# Design review: an antibody Fv against a Brevibacillus YabP/YqfC protein

The starting design is an antibody Fv that sits across strands and adjoining loops of its target, a YabP/YqfC family sporulation protein from Brevibacillus. All structures and binding outcomes here are computational estimates, not measurements.

Target: MSNKHELIMVNRNKVQVSGVKDIVSLDDTSITLETTNGFLEVSGEKLKVTNLNLETGEVSIIGEVVEIKYLT

Starting design: VH: QVQLQQWGAGLLKPSETLSLTCAVYGGSFSNNFWSWIRQPPGKGLEWIGEINDIQIKYYNPSLKSRVTISVDTSKNQFSLKLSSVTAADTAVYYCARVDVDPFIWTFTNWGQGTLVTVSS VL: DVVMTQSPLSLPVTPGEPASISCRSSQSVLSSNGKAYLDWYLQKPGQSPQLLIYLDSNRFSGVPDRFSGSGSGTDFTLKISRVEAEDVGVYYCMQDKALVDTFGQGTKVEIK

Backbone model:
């Protein structure tokens, strides 16, 4: 698993995150990921996870993104 | 283009488990969500839940305790199980494709429907 | 759950005349980006539902331009400018802003 953490957002409709260790919580308005660089909260509307590979540490989220925030 | 074909037993007794399967033809199974929706006789539609090719699942909370949706990517199929059925579960059940293109985001393709009757 | 209320529930029409169906949601289905997550489906007799309109006003591929949708965050209208015999069936609105997708109770359009 790579220790590198990247976050790519396209059109506020798709977020690709690497360096993900775990999905802490999953909700249609908020998704919280534990990453190699802290806990990351993606907030919005109609959020869904569409790709998840914890062996490679990759997560893809679709929906309407309003806020991306590191919690710690 | 994308076509959905569904099958399963249409007559159940109370307490049995409803089991339906939907096969996807003519398009990619990945990059979509696949839903089950039901329609009681003479009534409107109720969303049951959905799944994608890597088994990310979302269920209607009103049914979540009894619902299992599964996927078999080797066959391009997904399935519905609804446990402990009663007469209230009598409905036509549809499978459907959720197009997640950022401009559509709704049910673009539907299966033919399967009437499931639960005897009283 | 977001409650979707359609009116009328039954709509007898004469071919060639306009028709209008209303849908009201119990909560706004408007996103922060200005998109209204409101769709319209037609279920013709003996068939599965088919998508007509998505995101309030966009016609799905192959849907004739006599169908149009419009609305606000809670009040939506489907219009058929000139009804044809093939347009009979039950029309449903649906919101998909919330996780739980919810449908209106349906409007049966039939030739009188």

Numbering is sequential along each chain, not by an antibody scheme. Heavy-chain CDR-H2 lies along target K48 to L52, while CDR-H3 rests on N13, K46, I62 and G63. The light chain meets charged target loops, with CDR-L1 around R12 and E64, and CDR-L3 at D28 and K46. Each round modifies the reference, meaning the best design so far.

## 1. Light-chain L30→N

Light-chain L30→N leaves predicted affinity about the same. Either side chain only grazes target E45. Nearby light-chain S32 gains hydrogen bonds to target E64 without evident benefit, and the swap is dropped.

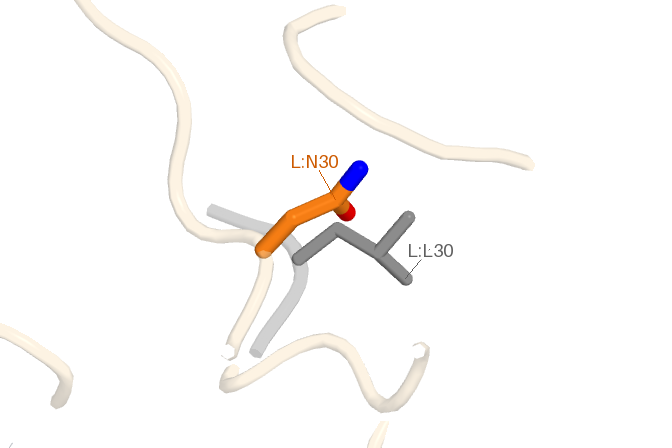
Light-chain L30→N, with the old side chain gray and the new orange; target residues, blue elsewhere, are too distant to draw. These views use one predicted model apiece and draw its polar contacts as dashes; the text counts only contacts that most of the models share.

## 2. Light-chain L99→F

Light-chain L99→F is computed to be roughly neutral. Phenylalanine rests against target D28 as leucine does, though the backbone hydrogen bond disappears. The ring finds no new partner, and leucine stays.

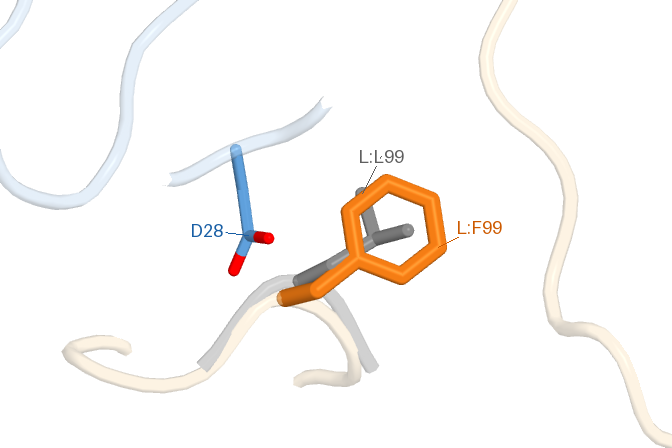
Light-chain L99→F beside target D28.

## 3. Heavy-chain N52→Y; light-chain S31→H, L99→N

Together these swaps are strongly disfavored by the calculation. In the reference, heavy-chain N52 hydrogen-bonds to the target T50 backbone, light-chain S31 to target E64, and the light-chain L99 backbone to target D28. The variant cannot be placed reliably, so its contacts offer no explanation.

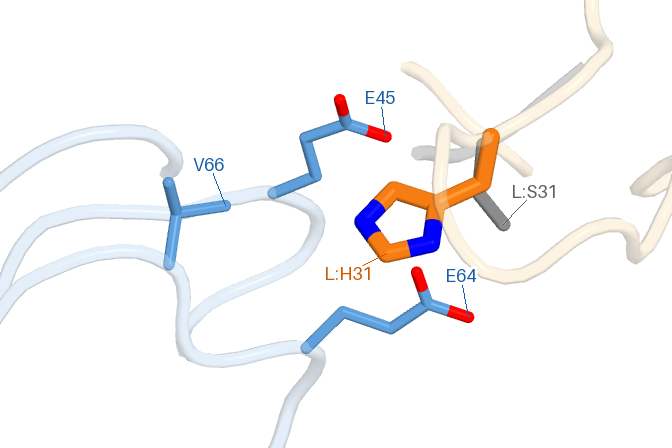
Light-chain S31→H, overlaid on the earlier pose, near target E45, E64 and V66.

## 4. Light-chain A98→R

Predicted affinity is higher with light-chain A98→R, which becomes the reference. Alanine hardly reaches target D28, whereas the long, positive arginine forms a salt bridge with it, probably explaining the gain. Target E45 also acquires a salt bridge with light-chain K97 and a hydrogen bond from the light-chain S32 backbone.

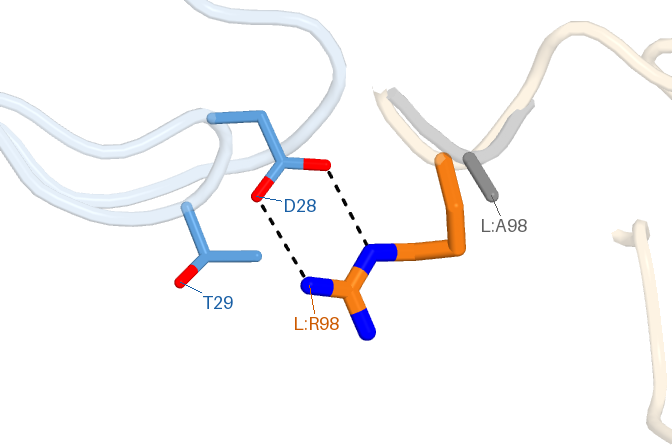
Light-chain A98→R with target D28 and T29.

## 5. Heavy-chain I54→S; light-chain S32→R, N33→E

This combination is computed to be favorable and is carried forward. Light-chain R32 forms a salt bridge with target E45 and lies against V66, where serine offered a backbone hydrogen bond to E45. Light-chain E33 trades a hydrogen bond with target E64 for a salt bridge with R12, despite sitting near E64's like charge. Heavy-chain S54 gives up isoleucine's packing on target N51. The new charge pairs plausibly outweigh these costs, but no swap is isolated.

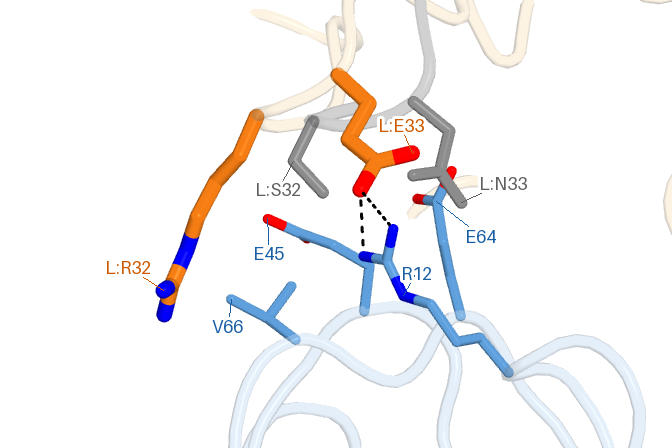
Light-chain S32→R and N33→E among target R12, E45, E64 and V66.

## 6. Heavy-chain E50→V, W105→R; light-chain L99→M

These swaps lower predicted affinity, so the reference stands. Heavy-chain V50 loses the salt bridge to target K48, and heavy-chain R105 loses tryptophan's packing on target K46 and G63. The Fv adopts a different pose, with light-chain M99 along target I23 to L26, which apparently does not compensate.

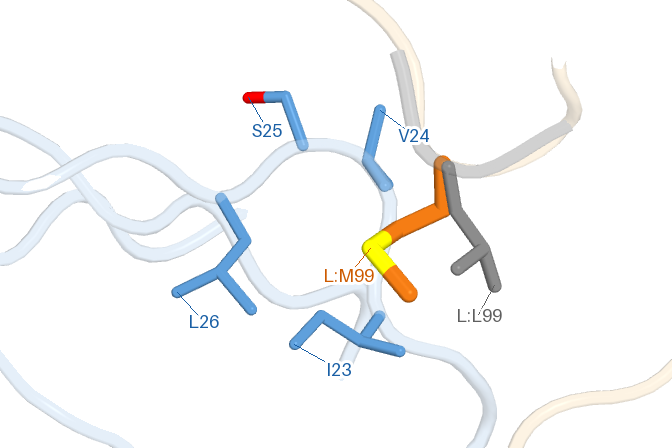
Light-chain L99→M by target I23 to L26, with the old binder overlaid on the new pose.

## 7. Heavy-chain F33→D, W105→G; light-chain S31→M

Predicted affinity is far lower for this set. Removing the heavy-chain rings sacrifices F33's packing on target K48 and T50, and W105's on target K46 and G63. Light-chain M31 lacks serine's hydrogen bond to target E64. The pose shifts too, and the lost aromatic surface may be partly responsible.

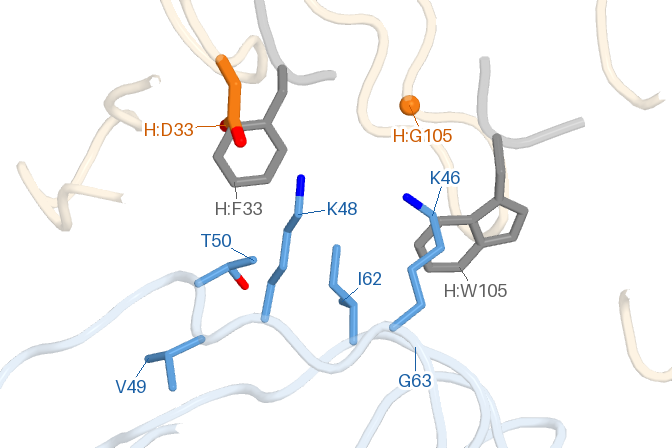
Heavy-chain F33→D and W105→G near target K46, K48, T50 and G63.

## 8. Heavy-chain E50→W

The calculation strongly disfavors heavy-chain E50→W. Tryptophan lies against target K48 but cannot pair with its charge as glutamate does. This lone swap suggests that the salt bridge matters greatly, consistent with round 6.

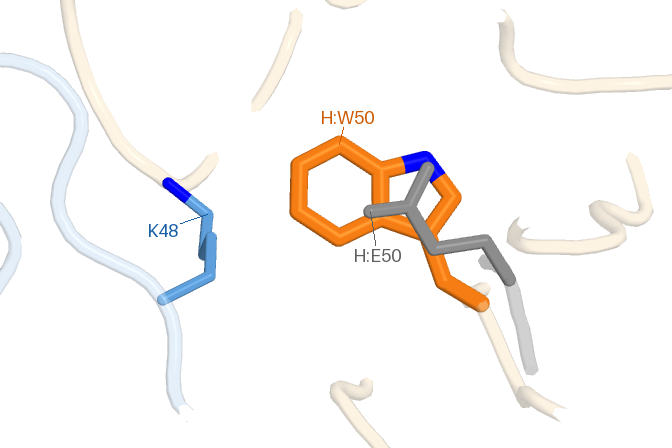
Heavy-chain E50→W beside target K48.

## 9. Heavy-chain Y58→I, P102→T; light-chain R98→N

This set is computed to be very unfavorable. In the reference, heavy-chain Y58 rests on target K48 and hydrogen-bonds to the V49 backbone, light-chain R98 pairs with target D28, and heavy-chain P102 has no stable partner. Losing the hydroxyl and the charge could both matter, but the variant has no dependable pose to confirm this.

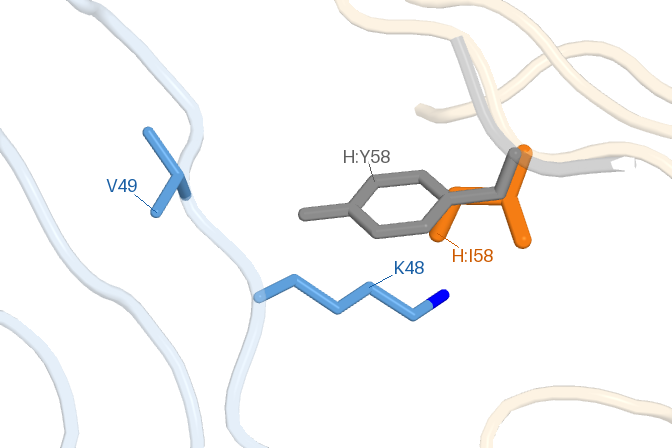
Heavy-chain Y58→I with target K48 and V49.

## 10. Heavy-chain D53→Q, V100→S; light-chain K97→L

The calculation favors these swaps, and all enter the reference. Light-chain L97 settles against target E45, which lysine by now only brushes. Heavy-chain S100 loses valine's contact with target I62, and heavy-chain position 53 has no stable contact either way. Light-chain R32 exchanges its salt bridge to target E45 for packing and a hydrogen bond at G44. These mixed changes do not clearly explain the gain.

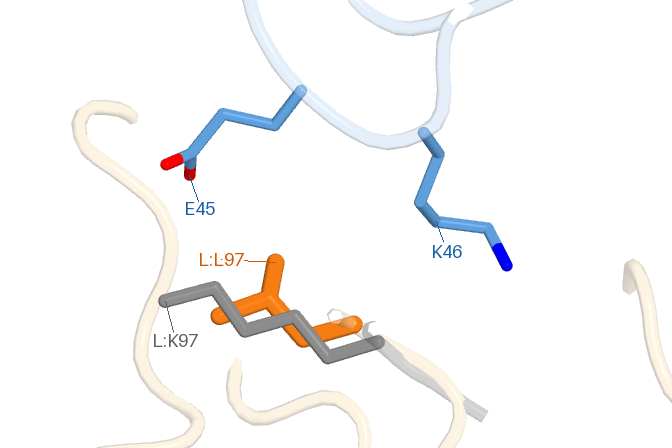
Light-chain K97→L near target E45 and K46.

## 11. Light-chain V100→P

With light-chain V100→P, predicted affinity is lower. Neither residue holds a target contact, yet heavy-chain I56 loses packing on target T50 and N51 while CDR-H2 gains hydrogen bonds to the target backbone. Proline's rigidity may act indirectly through loop shape.

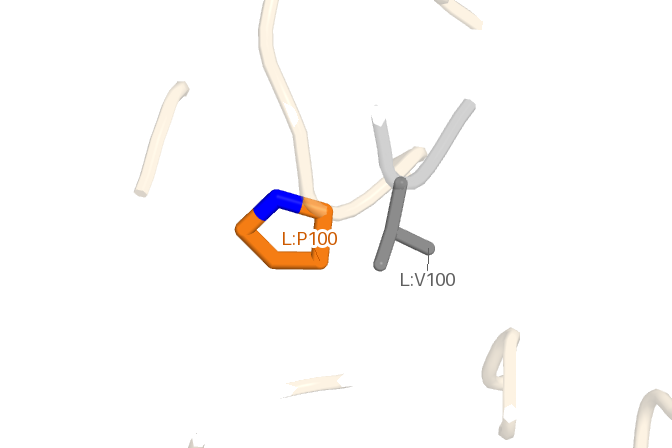
Light-chain V100→P, with no target residue near enough to show.

## 12. Heavy-chain F29→L, N31→G; light-chain D96→N

This combination is computed to be unfavorable. Light-chain N96 keeps its backbone hydrogen bond to target K46 but loses aspartate's salt bridge, a plausible cost. Light-chain R32 also leaves target G44. Neither heavy-chain position steadily touches the target, though both swaps could alter CDR-H1.

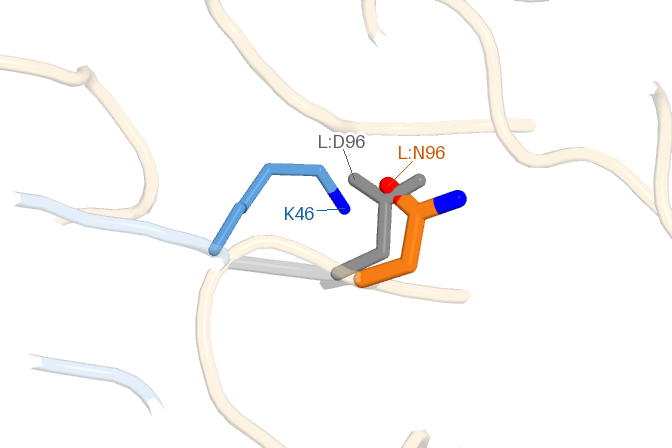
Light-chain D96→N beside target K46.

## 13. Heavy-chain Y58→F; light-chain D96→Q, R98→K

Predicted affinity falls with these swaps. Lacking the hydroxyl, heavy-chain F58 loses the hydrogen bond to target V49 and moves from K48 to L26. Light-chain Q96 replaces the salt bridge to target K46 with a hydrogen bond, and light-chain K98 scarcely reaches target D28. Any of these could contribute.

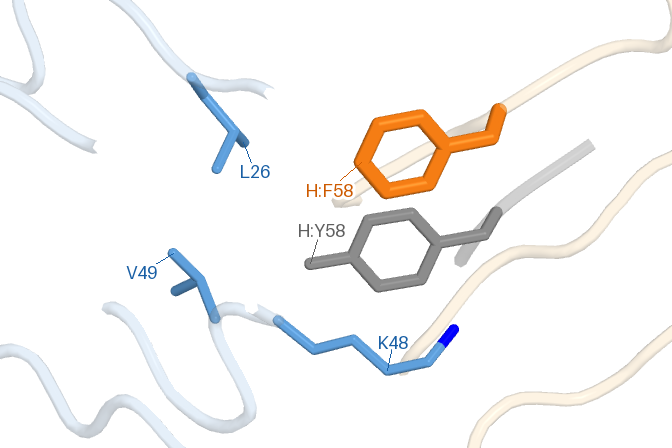
Heavy-chain Y58→F among target L26, K48 and V49.

## 14. Heavy-chain S54→T; light-chain L30→V, R98→I

The calculation heavily disfavors this set. Light-chain I98 cannot keep arginine's salt bridge to target D28, a likely cost given round 4. Heavy-chain T54 hydrogen-bonds to the target T50 backbone, whereas serine in this reference bonds to N51. Light-chain V30 loses only a marginal touch on target E45.

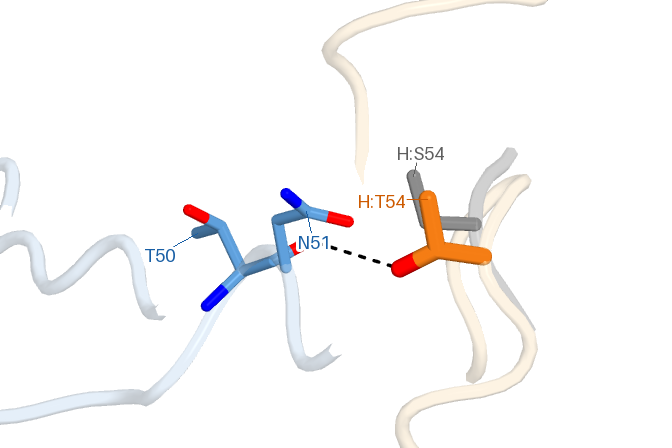
Heavy-chain S54→T with target T50 and N51.

## 15. Heavy-chain F33→Y, I56→F, P102→F

These heavy-chain swaps give much lower predicted affinity. Y33 moves from target T50 to K48 and V49, F56 spreads toward target I23 and L26, and F102 leaves target N13. Heavy-chain N52 and S54 lose their hydrogen bonds to target T50 and N51. Although new contacts form, the added bulk seems to disturb the fit along this strand.

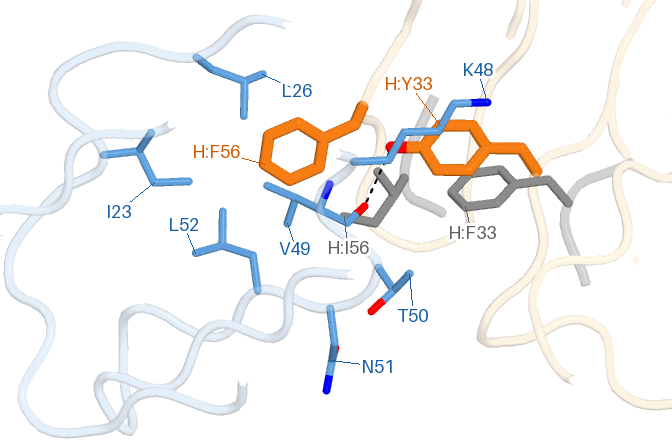
Heavy-chain I56→F and F33→Y near target I23, L26 and K48 to L52.

## 16. Heavy-chain K57→T

Heavy-chain K57→T makes little difference to predicted affinity and is not kept. Neither side chain steadily engages the target. Light-chain R32 regains its salt bridge to target E45, with no apparent advantage.

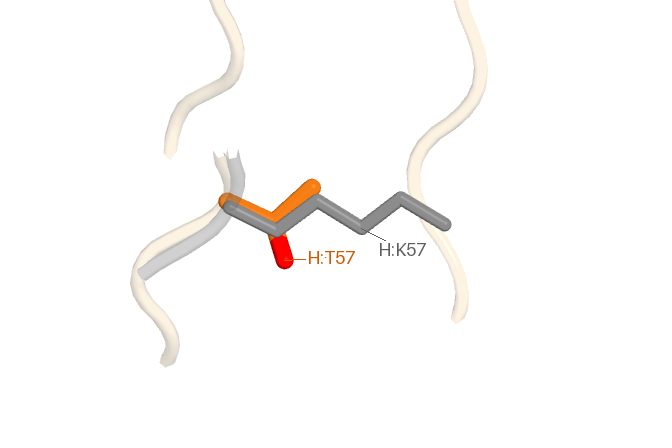
Heavy-chain K57→T, with no target residue within drawing range.

## 17. Heavy-chain I56→T, Y58→E; light-chain E33→R

These swaps are computed to be highly unfavorable. Heavy-chain T56 and E58 surrender nearly all the contact their predecessors make along target K48 to N51. Light-chain R33 reaches the target N11 backbone but puts positive charge beside R12, where glutamate forms a salt bridge. Light-chain R98 also loses its pairing with target D28. Lost packing and poorer charge matching probably both contribute.

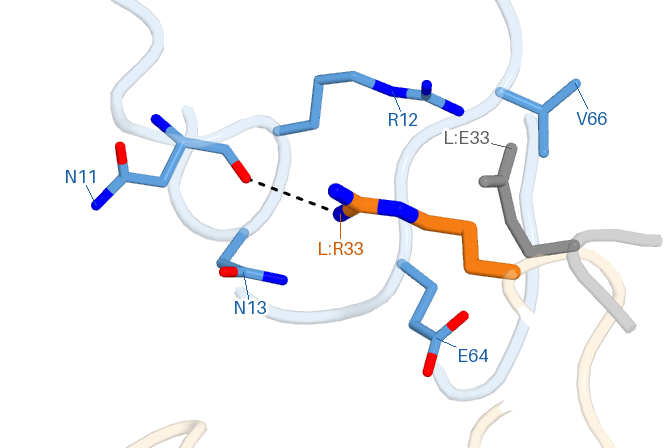
Light-chain E33→R among target N11, R12, N13, E64 and V66.

## 18. Heavy-chain N52→Q

Predicted affinity drops sharply with heavy-chain N52→Q. Glutamine still hydrogen-bonds to target T50, but no longer to its backbone. Heavy-chain S54 loses its bond to target N51, and light-chain R32 leaves target G44, suggesting that even an extra methylene upsets the fit.

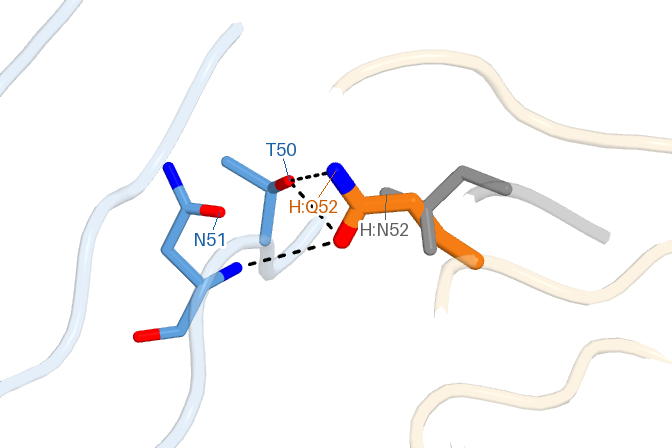
Heavy-chain N52→Q beside target T50 and N51.

## The resulting design and what the target wants

The best design comes from round 10, with a confidently modelled interface and far higher predicted affinity than the start. It carries heavy-chain D53→Q, I54→S and V100→S, and light-chain S32→R, N33→E, K97→L and A98→R.

Final design: VH: QVQLQQWGAGLLKPSETLSLTCAVYGGSFSNNFWSWIRQPPGKGLEWIGEINQSQIKYYNPSLKSRVTISVDTSKNQFSLKLSSVTAADTAVYYCARVDSDPFIWTFTNWGQGTLVTVSS VL: DVVMTQSPLSLPVTPGEPASISCRSSQSVLSREGKAYLDWYLQKPGQSPQLLIYLDSNRFSGVPDRFSGSGSGTDFTLKISRVEAEDVGVYYCMQDLRLVDTFGQGTKVEIK

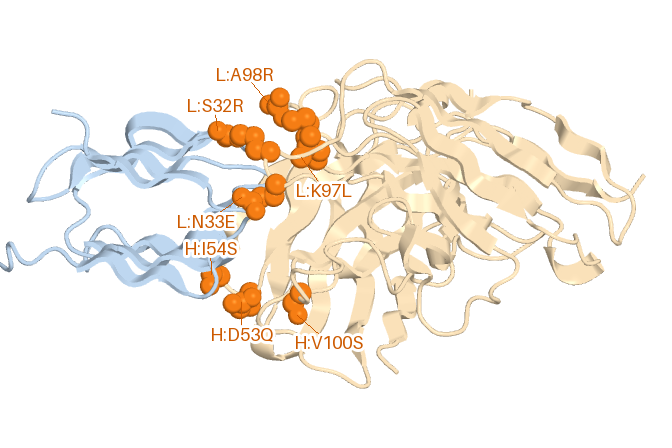
The final complex, with the target pale blue, the binder pale orange and changed side chains as orange spheres.

The predictions favor matched charges. Single swaps support an acid at heavy-chain 50 for target K48 and arginine at light-chain 98 for target D28. Combined swaps suggest acids at light-chain 33 and 96 for target R12 and K46, and arginine at light-chain 32 near target E45.

Along the target's K48 to N51 strand, they favor a short amide at heavy-chain 52 to bond with the backbone. With less certainty, they also favor keeping heavy-chain F33, I56 and Y58 for packing there, heavy-chain W105 over target K46, and the small hydroxyl of light-chain S31 at target E64. They disfavor removing the salt bridges to target K48 and D28, stripping the aromatic residues, crowding the strand with larger side chains, and placing proline at light-chain 100.